Substitutions in a minibinder against the Death-on-curing protein

Target, the Death-on-curing protein from Lactobacillales: MNKITYFDLADVIKYHDFIIEQTTGLPGIKDKGQLESVLYHIQNDNYYPTFEDKLTHLVYAIVEFHMFYDGNKRTSIIMGAYFLDINGLDGLTGTFIEEMENIVLWVAQGRIDKNFLLDIISSILEHEKLSDEIKLRLAMI

Starting minibinder, 66 residues: MRILRIMLKVAERWNFSPEQKYGIIKLLLENIKSEEERRDFRRVARESKGELKEIFERVLREHGNQ

Here is the predicted structure of the unmutated complex.
């Protein structure tokens, strides 16, 4: 069983701050405790048994819980790519960044729920692309 | 330096302007914490091409002396 490598709150804030400085958005974290809670709970295999479950929750939570004043969508993608990279999946980070750009927008709009997001992320991790089934489902949102 | 690699992929995929790429590279240079990271930054700069190479060279000229 492979041990998963995690990152902490300081890493998330650091990478968020890089993004905000480039975009003139509002800096700062709205709910530090909620972000700490997310980073703690994804480590619990009883609730998030697979890497896909953990990655899905990380991305979904950053987007939907609005933990930062600005940059939540972009931060979710960058931290997801970082999670892939520190776990030896750096070959998937380019595809992840490319495919997730529109996906996180649609999550924020309520057009993609968490279960569908899991299917999308699982497709990327398993097939290195969006499967034809996923593409058909995306056309109907 | 993992973050440098990820942020450059983001800049490419999300079509960041030359000014945005400059800002990211400058901030990454300013946040180097070890000699290993410094060597990695310089290696990536040497291996870069085109517009990105010009941006790295500008950042190093203006903020990396010396």
């Amino acid at each position: 069983m492979n041990k998963i490598t995690y990152f902490d709150l300081a890493d998330v804030i650091k990478y968020h701050d890089f993004i905000i400085e480039q975009t003139t958005g509002l800096p700062g974290i709205k709910d530090k405790g909620q972000l700490e809670s997310v980073l703690y709970h994804i480590q619990n295999d009883n609730y998030y048994p697979t890497f896909e479950d953990k990655l899905t929750h990380l991305v979904y939570a950053i987007v939907e819980f609005h933990m930062f004043y600005d940059g939540n969508k972009r931060t979710s993608i960058i931290m997801g790519a970082y999670f892939l990279d520190i776990n030896g999946l750096d070959g998937l980070t380019g595809t992840f960044i490319e495919e997730m750009e529109n996906i996180v927008l649609w999550v924020a709009q309520g057009r993609i729920d968490k279960n569908f997001l899991l299917d999308i992320i699982s497709s990327i991790l398993e097939h290195e692309k969006l499967s034809d089934e996923i593409k058909l489902r995306l056309a109907m949102i | 330096m993992r973050i440098l690699r990820i942020m450059l992929k983001v800049a490419e995929r999300w079509n960041f302007s030359p000014e945005q790429k400059y800002g990211i590279i400058k901030l990454l240079l300013e946040n180097i914490k070890s000699e290993e990271e410094r060597r990695d930054f310089r290696r990536v700069a040497r291996e870069s091409k085109g517009e990105l190479k010009e941006i790295f060279e500008r950042v190093l000229r203006e903020h990396g002396n010396q």

The target site was helical, with hydrophobic residues such as Tyr15, Phe18, Ile78, Tyr82 and Ile97 alongside the acidic Glu21, Asp85, Glu98 and Glu101. The binder's first helix lay mainly against target residues 74 to 101, while its second met Phe18, Glu21 and Gln22. All structures and outcomes here were computed, and none was confirmed by experiment.

In round 1, p.Arg13Lys/p.Trp14Arg/p.Leu27Met had a negative predicted effect relative to the starting design. The variant could not be placed reliably, so its contacts were unknown. Binder Trp14 had rested against target Arg74, Ile77, Ile97 and Glu101. Replacing that broad ring with a positive charge near Arg74 was a plausible cause, although the other substitutions could have contributed.

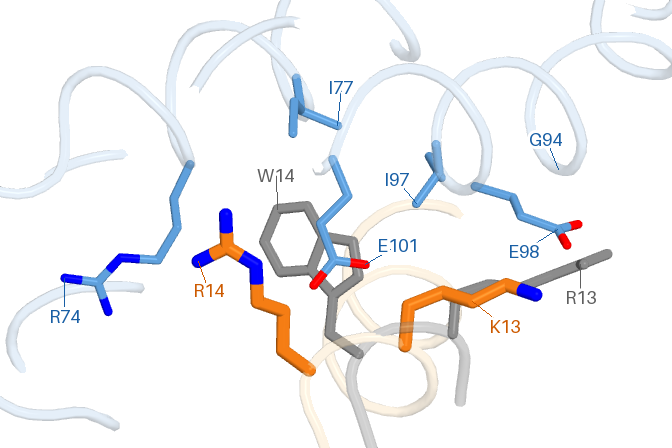
Binder p.Trp14Arg and p.Arg13Lys near target Arg74, Ile77, Ile97 and Glu101, with old side chains gray, new ones orange and target residues blue. In every panel, a dashed line is a polar contact in that particular model; a bond that most other predictions lack is treated as absent in the text.

Round 2, again from the start, tried p.Arg13Lys/p.Ile24Lys/p.Leu28Asp and gave a large predicted loss. No dependable binding geometry emerged. Binder Ile24 had touched target Gln22, and binder Leu28 had covered target Phe18. Charged groups are costly to bury, so aspartate probably made a poor partner for that ring.

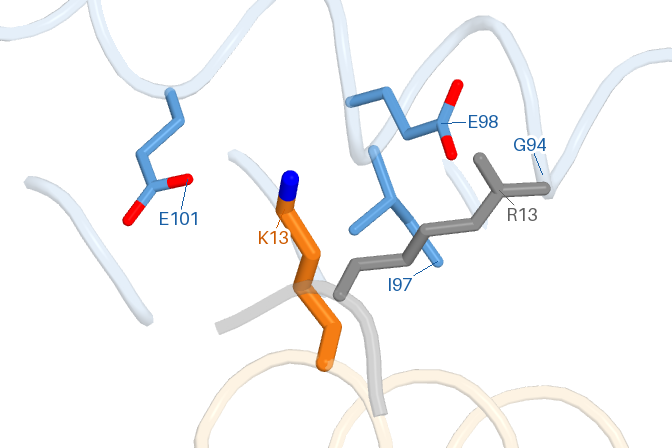
Binder p.Arg13Lys beside target Gly94, Ile97, Glu98 and Glu101.

With p.Arg2His/p.Arg5Lys in round 3, the modelled interface improved greatly, and this variant became the current lead. Binder His2 kept the arginine's packing against target Tyr82, Asp85 and Ile86, with a hydrogen bond to Asp85 in place of the salt bridge. Binder Lys5 made no lasting contact, so that position's salt bridge to Asp85 went too. Meanwhile, binder Ile3 reached target Tyr82, and binder Ile6 moved from Tyr82 to target Ile78 and Thr93. The helix may have seated better, but neither substitution could be credited alone.

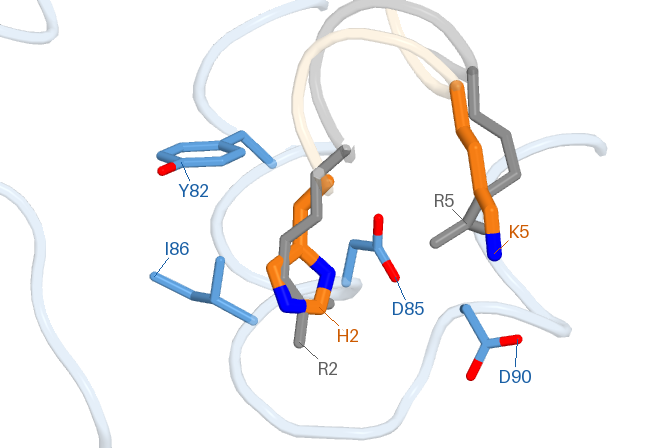
Binder p.Arg2His and p.Arg5Lys with target Tyr82, Asp85, Ile86 and Asp90.

Round 4 introduced p.Val10Ser/p.Arg13Lys/p.Leu28Ser, which the calculation strongly disfavored against the new lead. Binder Lys13 preserved the arginine's contacts, which by then included a salt bridge to target Glu101. In contrast, binder Ser10 only grazed target Ile78 and Ile97, and Ser28 hardly reached target Phe18. The small polar serines probably left uncovered the hydrophobic surfaces that valine and leucine had occupied.

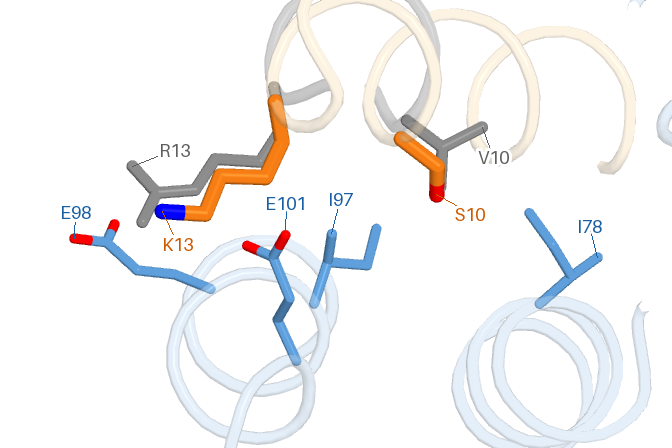
Binder p.Arg13Lys and p.Val10Ser against target Ile78, Ile97, Glu98 and Glu101.

In round 5, p.Lys5Arg/p.Ile6Val/p.Glu30Leu produced a predicted gain, and all three were carried forward with His2. The restored binder Arg5 formed a salt bridge with target Asp85 and leaned on Asp90, while binder Lys9 gained a hydrogen bond to the Asp90 backbone. The smaller binder Val6 kept target Ala81 and Asp85 but gave up Ile78 and Thr93. Binder position 30 had no stable target contact before or after. The added polar contacts may have outweighed the reduced packing.

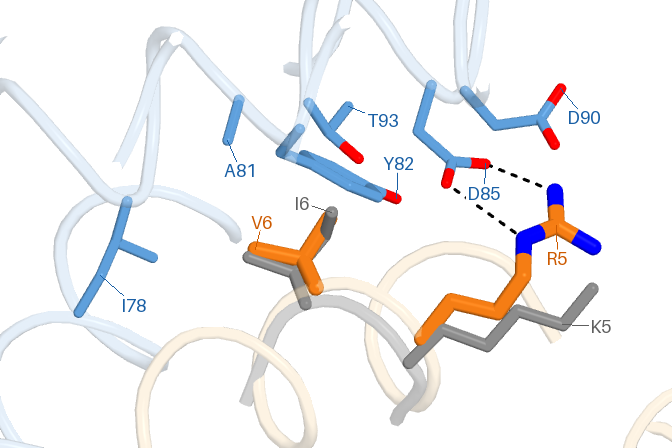
Binder p.Ile6Val and p.Lys5Arg among target Ile78, Ala81, Asp85, Asp90 and Thr93.

The substitutions in round 6 were p.Arg13His/p.Ile24Gln, and the modelled interface deteriorated. Binder His13 still met target Ile97 and Glu98 but lost the salt bridge to Glu101, as might be expected of a shorter, mostly neutral side chain. Binder Gln24 retained target Gln22 but no longer covered Phe18. Either change could have been responsible.

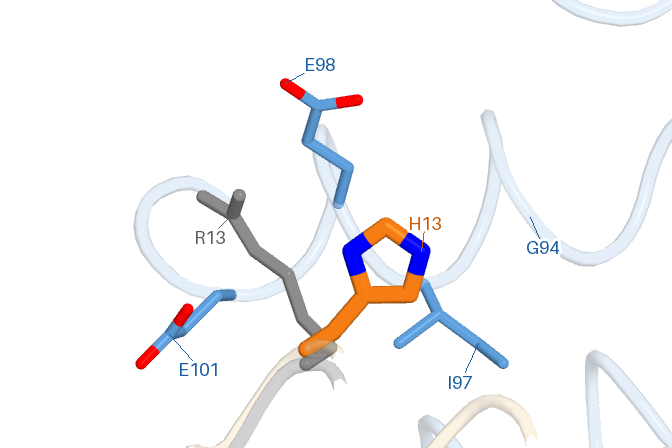
Binder p.Arg13His facing target Ile97, Glu98 and Glu101.

For p.Gln20Thr/p.Gly23His/p.Ile24Asn in round 7, the predicted effect was strongly negative. Binder Thr20 touched target Gln22 but lacked the glutamine's hydrogen bond to its backbone, and binder Asn24 largely withdrew from target Phe18 and Gln22. Binder His23 added a hydrogen bond to target Glu21, apparently too little to offset the looser fit along the second helix.

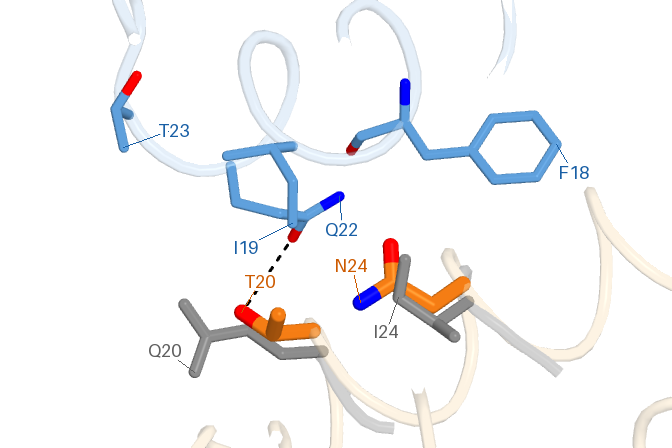
Binder p.Ile24Asn and p.Gln20Thr near target Phe18, Ile19, Gln22 and Thr23.

Round 8 tested p.Ile3Leu/p.Arg5Val and brought a large predicted loss. Binder Leu3 still lay against target Tyr15 and Tyr82, whereas Val5 could neither pair with target Asp85 nor reach Asp90. The missing salt bridge was the most visible explanation. However, binder Phe16, Gln20 and Asn31 also lost contacts, and leucine's different shape may have played a part.

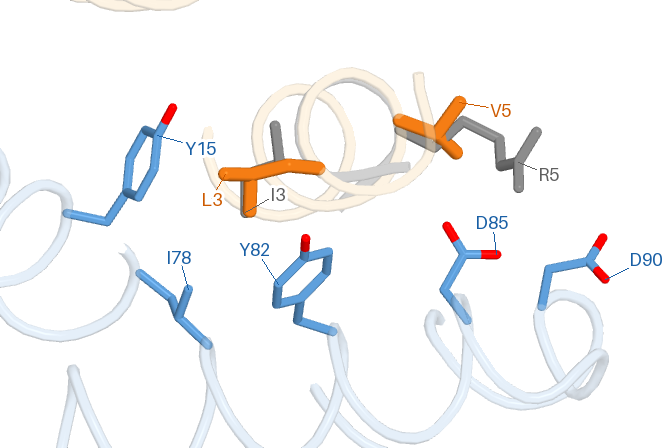
Binder p.Ile3Leu and p.Arg5Val with target Tyr15, Tyr82, Asp85 and Asp90.

In round 9, p.Lys9Gln/p.Trp14Tyr/p.Leu27Lys was disfavored by the calculation. Binder Tyr14 touched target Arg74 and Glu101 but lost the tryptophan's hydrogen bond and its packing against Ile19, Ile77 and Ile78. Binder Gln9 kept the hydrogen bond to target Thr93 but not the one to the Asp90 backbone. A new salt bridge from binder Lys27 to target Glu21 did not rescue the set, perhaps because the smaller ring at position 14 filled its site less well.

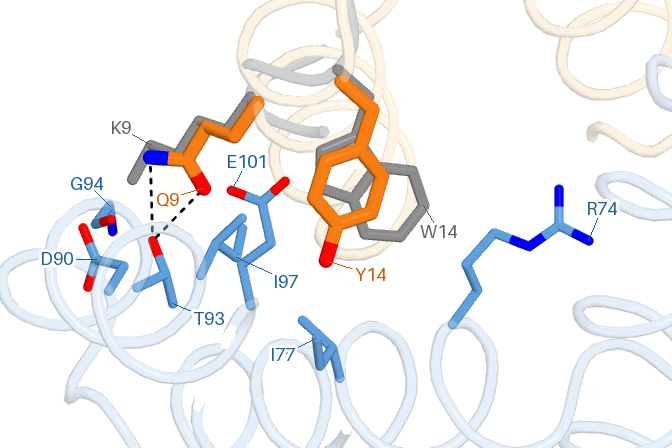
Binder p.Trp14Tyr and p.Lys9Gln beside target Arg74, Ile77, Asp90, Thr93 and Glu101.

Round 10 combined p.Ile3Asn/p.Gly23Asn, and the modelled interface deteriorated sharply. Both asparagines found hydrogen bonds, binder Asn3 to target Tyr15 and binder Asn23 to target Gln22. Yet binder Leu28 and Asn31 came away from target Phe18, and Ile24 from target Gln22. Such hydrogen bonds largely replace bonds to water, so they probably repaid little of the lost packing.

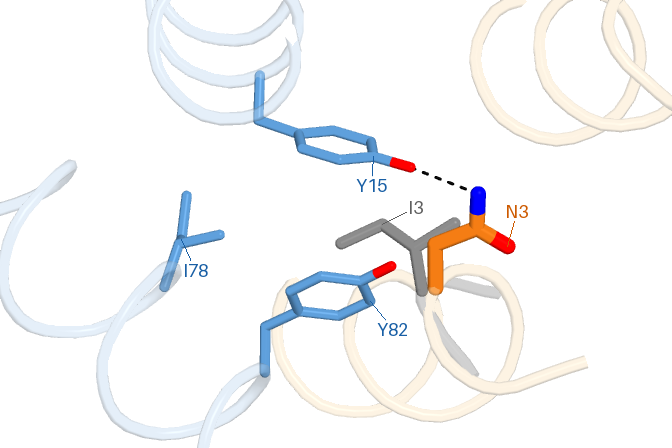
Binder p.Ile3Asn near target Tyr15, Ile78 and Tyr82.

Round 11, p.Ile3Glu/p.Met7Val/p.Asn31Trp, had a strongly negative predicted effect. Binder Glu3 gained a salt bridge to target Lys14 and a hydrogen bond to Tyr82. Binder Val7 exchanged target Ile78 for Phe18, Trp31 left target Phe18 for Lys14, and the binder's loop residue Phe16 lost target Ile19 and Thr23. Placing a charge against the tyrosines may have been costly, as may the rearranged packing.

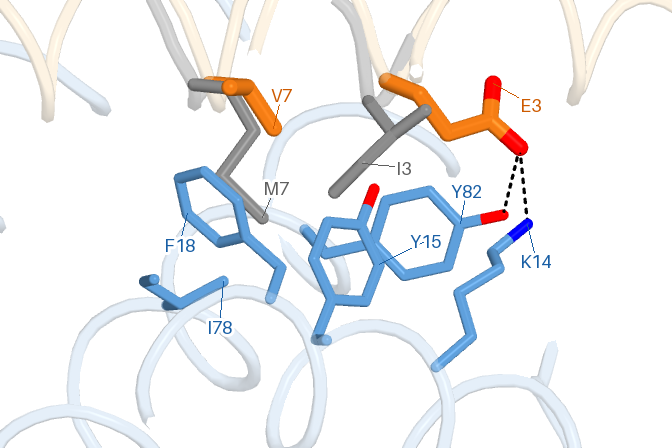
Binder p.Ile3Glu and p.Met7Val among target Lys14, Tyr15, Phe18, Ile78 and Tyr82.

In round 12, p.Val6Tyr/p.Ile24Pro led to a large predicted loss, with no trustworthy placement of the binder. Tyrosine was possibly too bulky for the space binder Val6 had occupied against target Ala81 and Asp85. Proline, lacking a backbone amide hydrogen, could also have distorted the second helix where it met target Phe18.

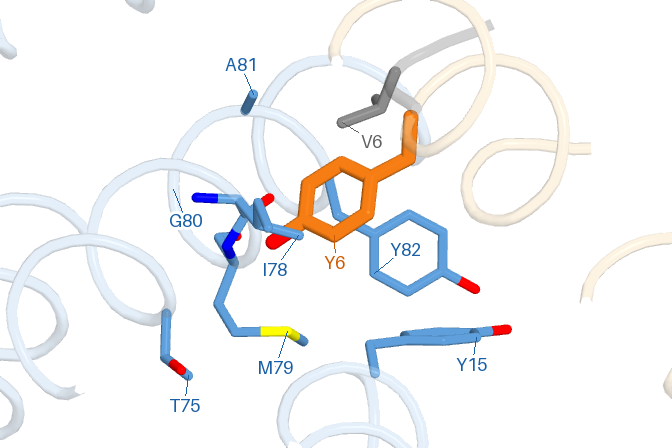
Binder p.Val6Tyr, overlaid on the earlier design's pose, near target Tyr15, Ile78, Ala81 and Tyr82.

The round 13 pair, p.Ile3Tyr/p.Arg13Tyr, was heavily disfavored by the calculation. Binder Tyr3 kept target Tyr15 but left Tyr82 for Lys14 and Phe18, while binder Ile24 and Leu28 lost their hold on Phe18. This suggested that the larger ring displaced them. Binder Tyr13 also gave up the salt bridge to target Glu101.

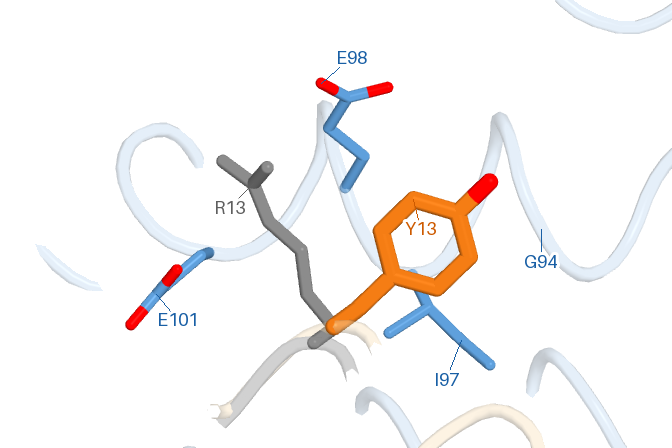
Binder p.Arg13Tyr alongside target Gly94, Ile97, Glu98 and Glu101.

With p.Leu27Gln/p.Arg58Lys in round 14, the predicted effect was about neutral, and the current lead stayed. Binder Gln27 maintained contact with target Phe18 and added a hydrogen bond to Glu21, suggesting a position able to accept a polar group. Binder position 58 had no lasting target contact with either side chain.

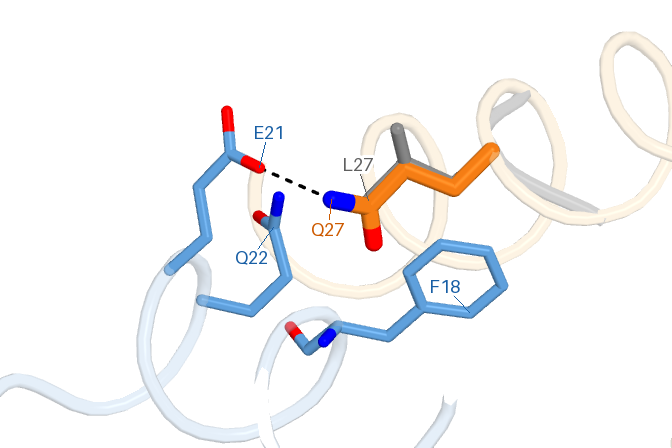
Binder p.Leu27Gln with target Phe18, Glu21 and Gln22.

Round 15 applied p.Ile3Val/p.Ile24Glu, and the modelled interface deteriorated markedly. Binder Val3 still contacted target Tyr15 and Tyr82, but Glu24 lost target Phe18 and only brushed Gln22. An acid probably suited this aromatic surface poorly, although a cost from shortening position 3 could not be excluded.

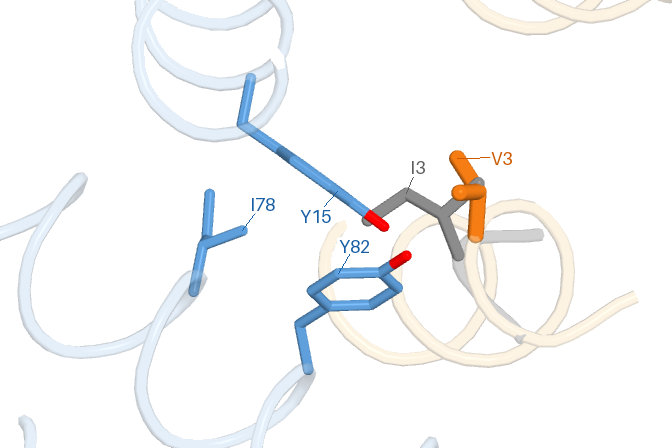
Binder p.Ile3Val against target Tyr15, Ile78 and Tyr82.

In round 16, p.Ile24Leu/p.Glu37Phe/p.His63Tyr left the modelled interface ranking about level and was not kept. Binder Leu24 shifted from target Phe18 and Gln22 to Ile19, which binder Met7 now reached as well. One hydrophobic contact seemed to stand in for another. Binder positions 37 and 63 did not steadily engage the target in either design.

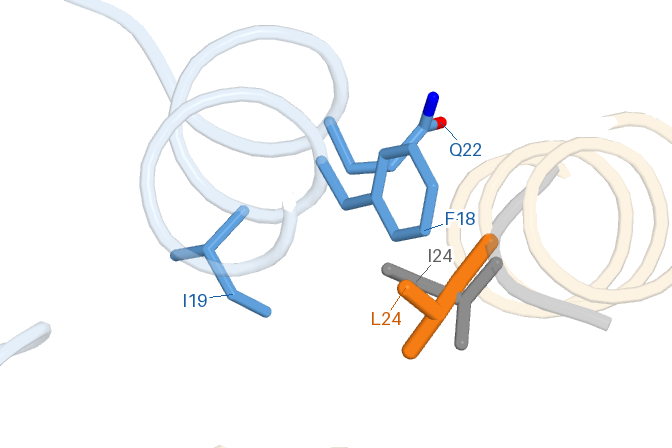
Binder p.Ile24Leu near target Phe18, Ile19 and Gln22.

The best design overall came from round 5. It differed from the start by p.Arg2His/p.Ile6Val/p.Glu30Leu, showed a large predicted gain over it, and had a confidently modelled interface.

Its sequence: MHILRVMLKVAERWNFSPEQKYGIIKLLLLNIKSEEERRDFRRVARESKGELKEIFERVLREHGNQ

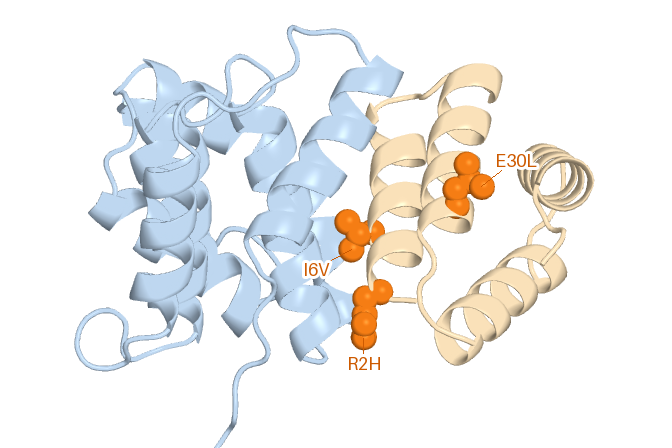
The whole final complex, with the target pale blue, the binder pale orange and side chains that differ from the start as orange spheres.

On the binder's first helix, the predictions favored His2 and Arg5 around target Asp85, Ile3 against target Tyr15 and Tyr82, and a compact hydrophobic residue at position 6 beside target Ala81. Further along, they favored nonpolar Met7 and Val10, Lys9 bonding to target Asp90 and Thr93, Arg13 paired with target Glu101, and Trp14 spanning target Ile19, Arg74, Ile77 and Ile78. On the second helix, they favored aliphatic residues at positions 24 and 28 near target Phe18 and Ile19, while position 27 tolerated glutamine.

Because substitutions always came in groups, these preferences remained inferences. The calculation disfavored sets that put polar or charged residues at binder positions 3, 10, 24 or 28, tyrosine at 3 or 6, or proline in the second helix, and also every set that replaced Ile3, Arg13 or Trp14. In general, it favored keeping the target's hydrophobic surface covered over adding hydrogen bonds or salt bridges at the rim.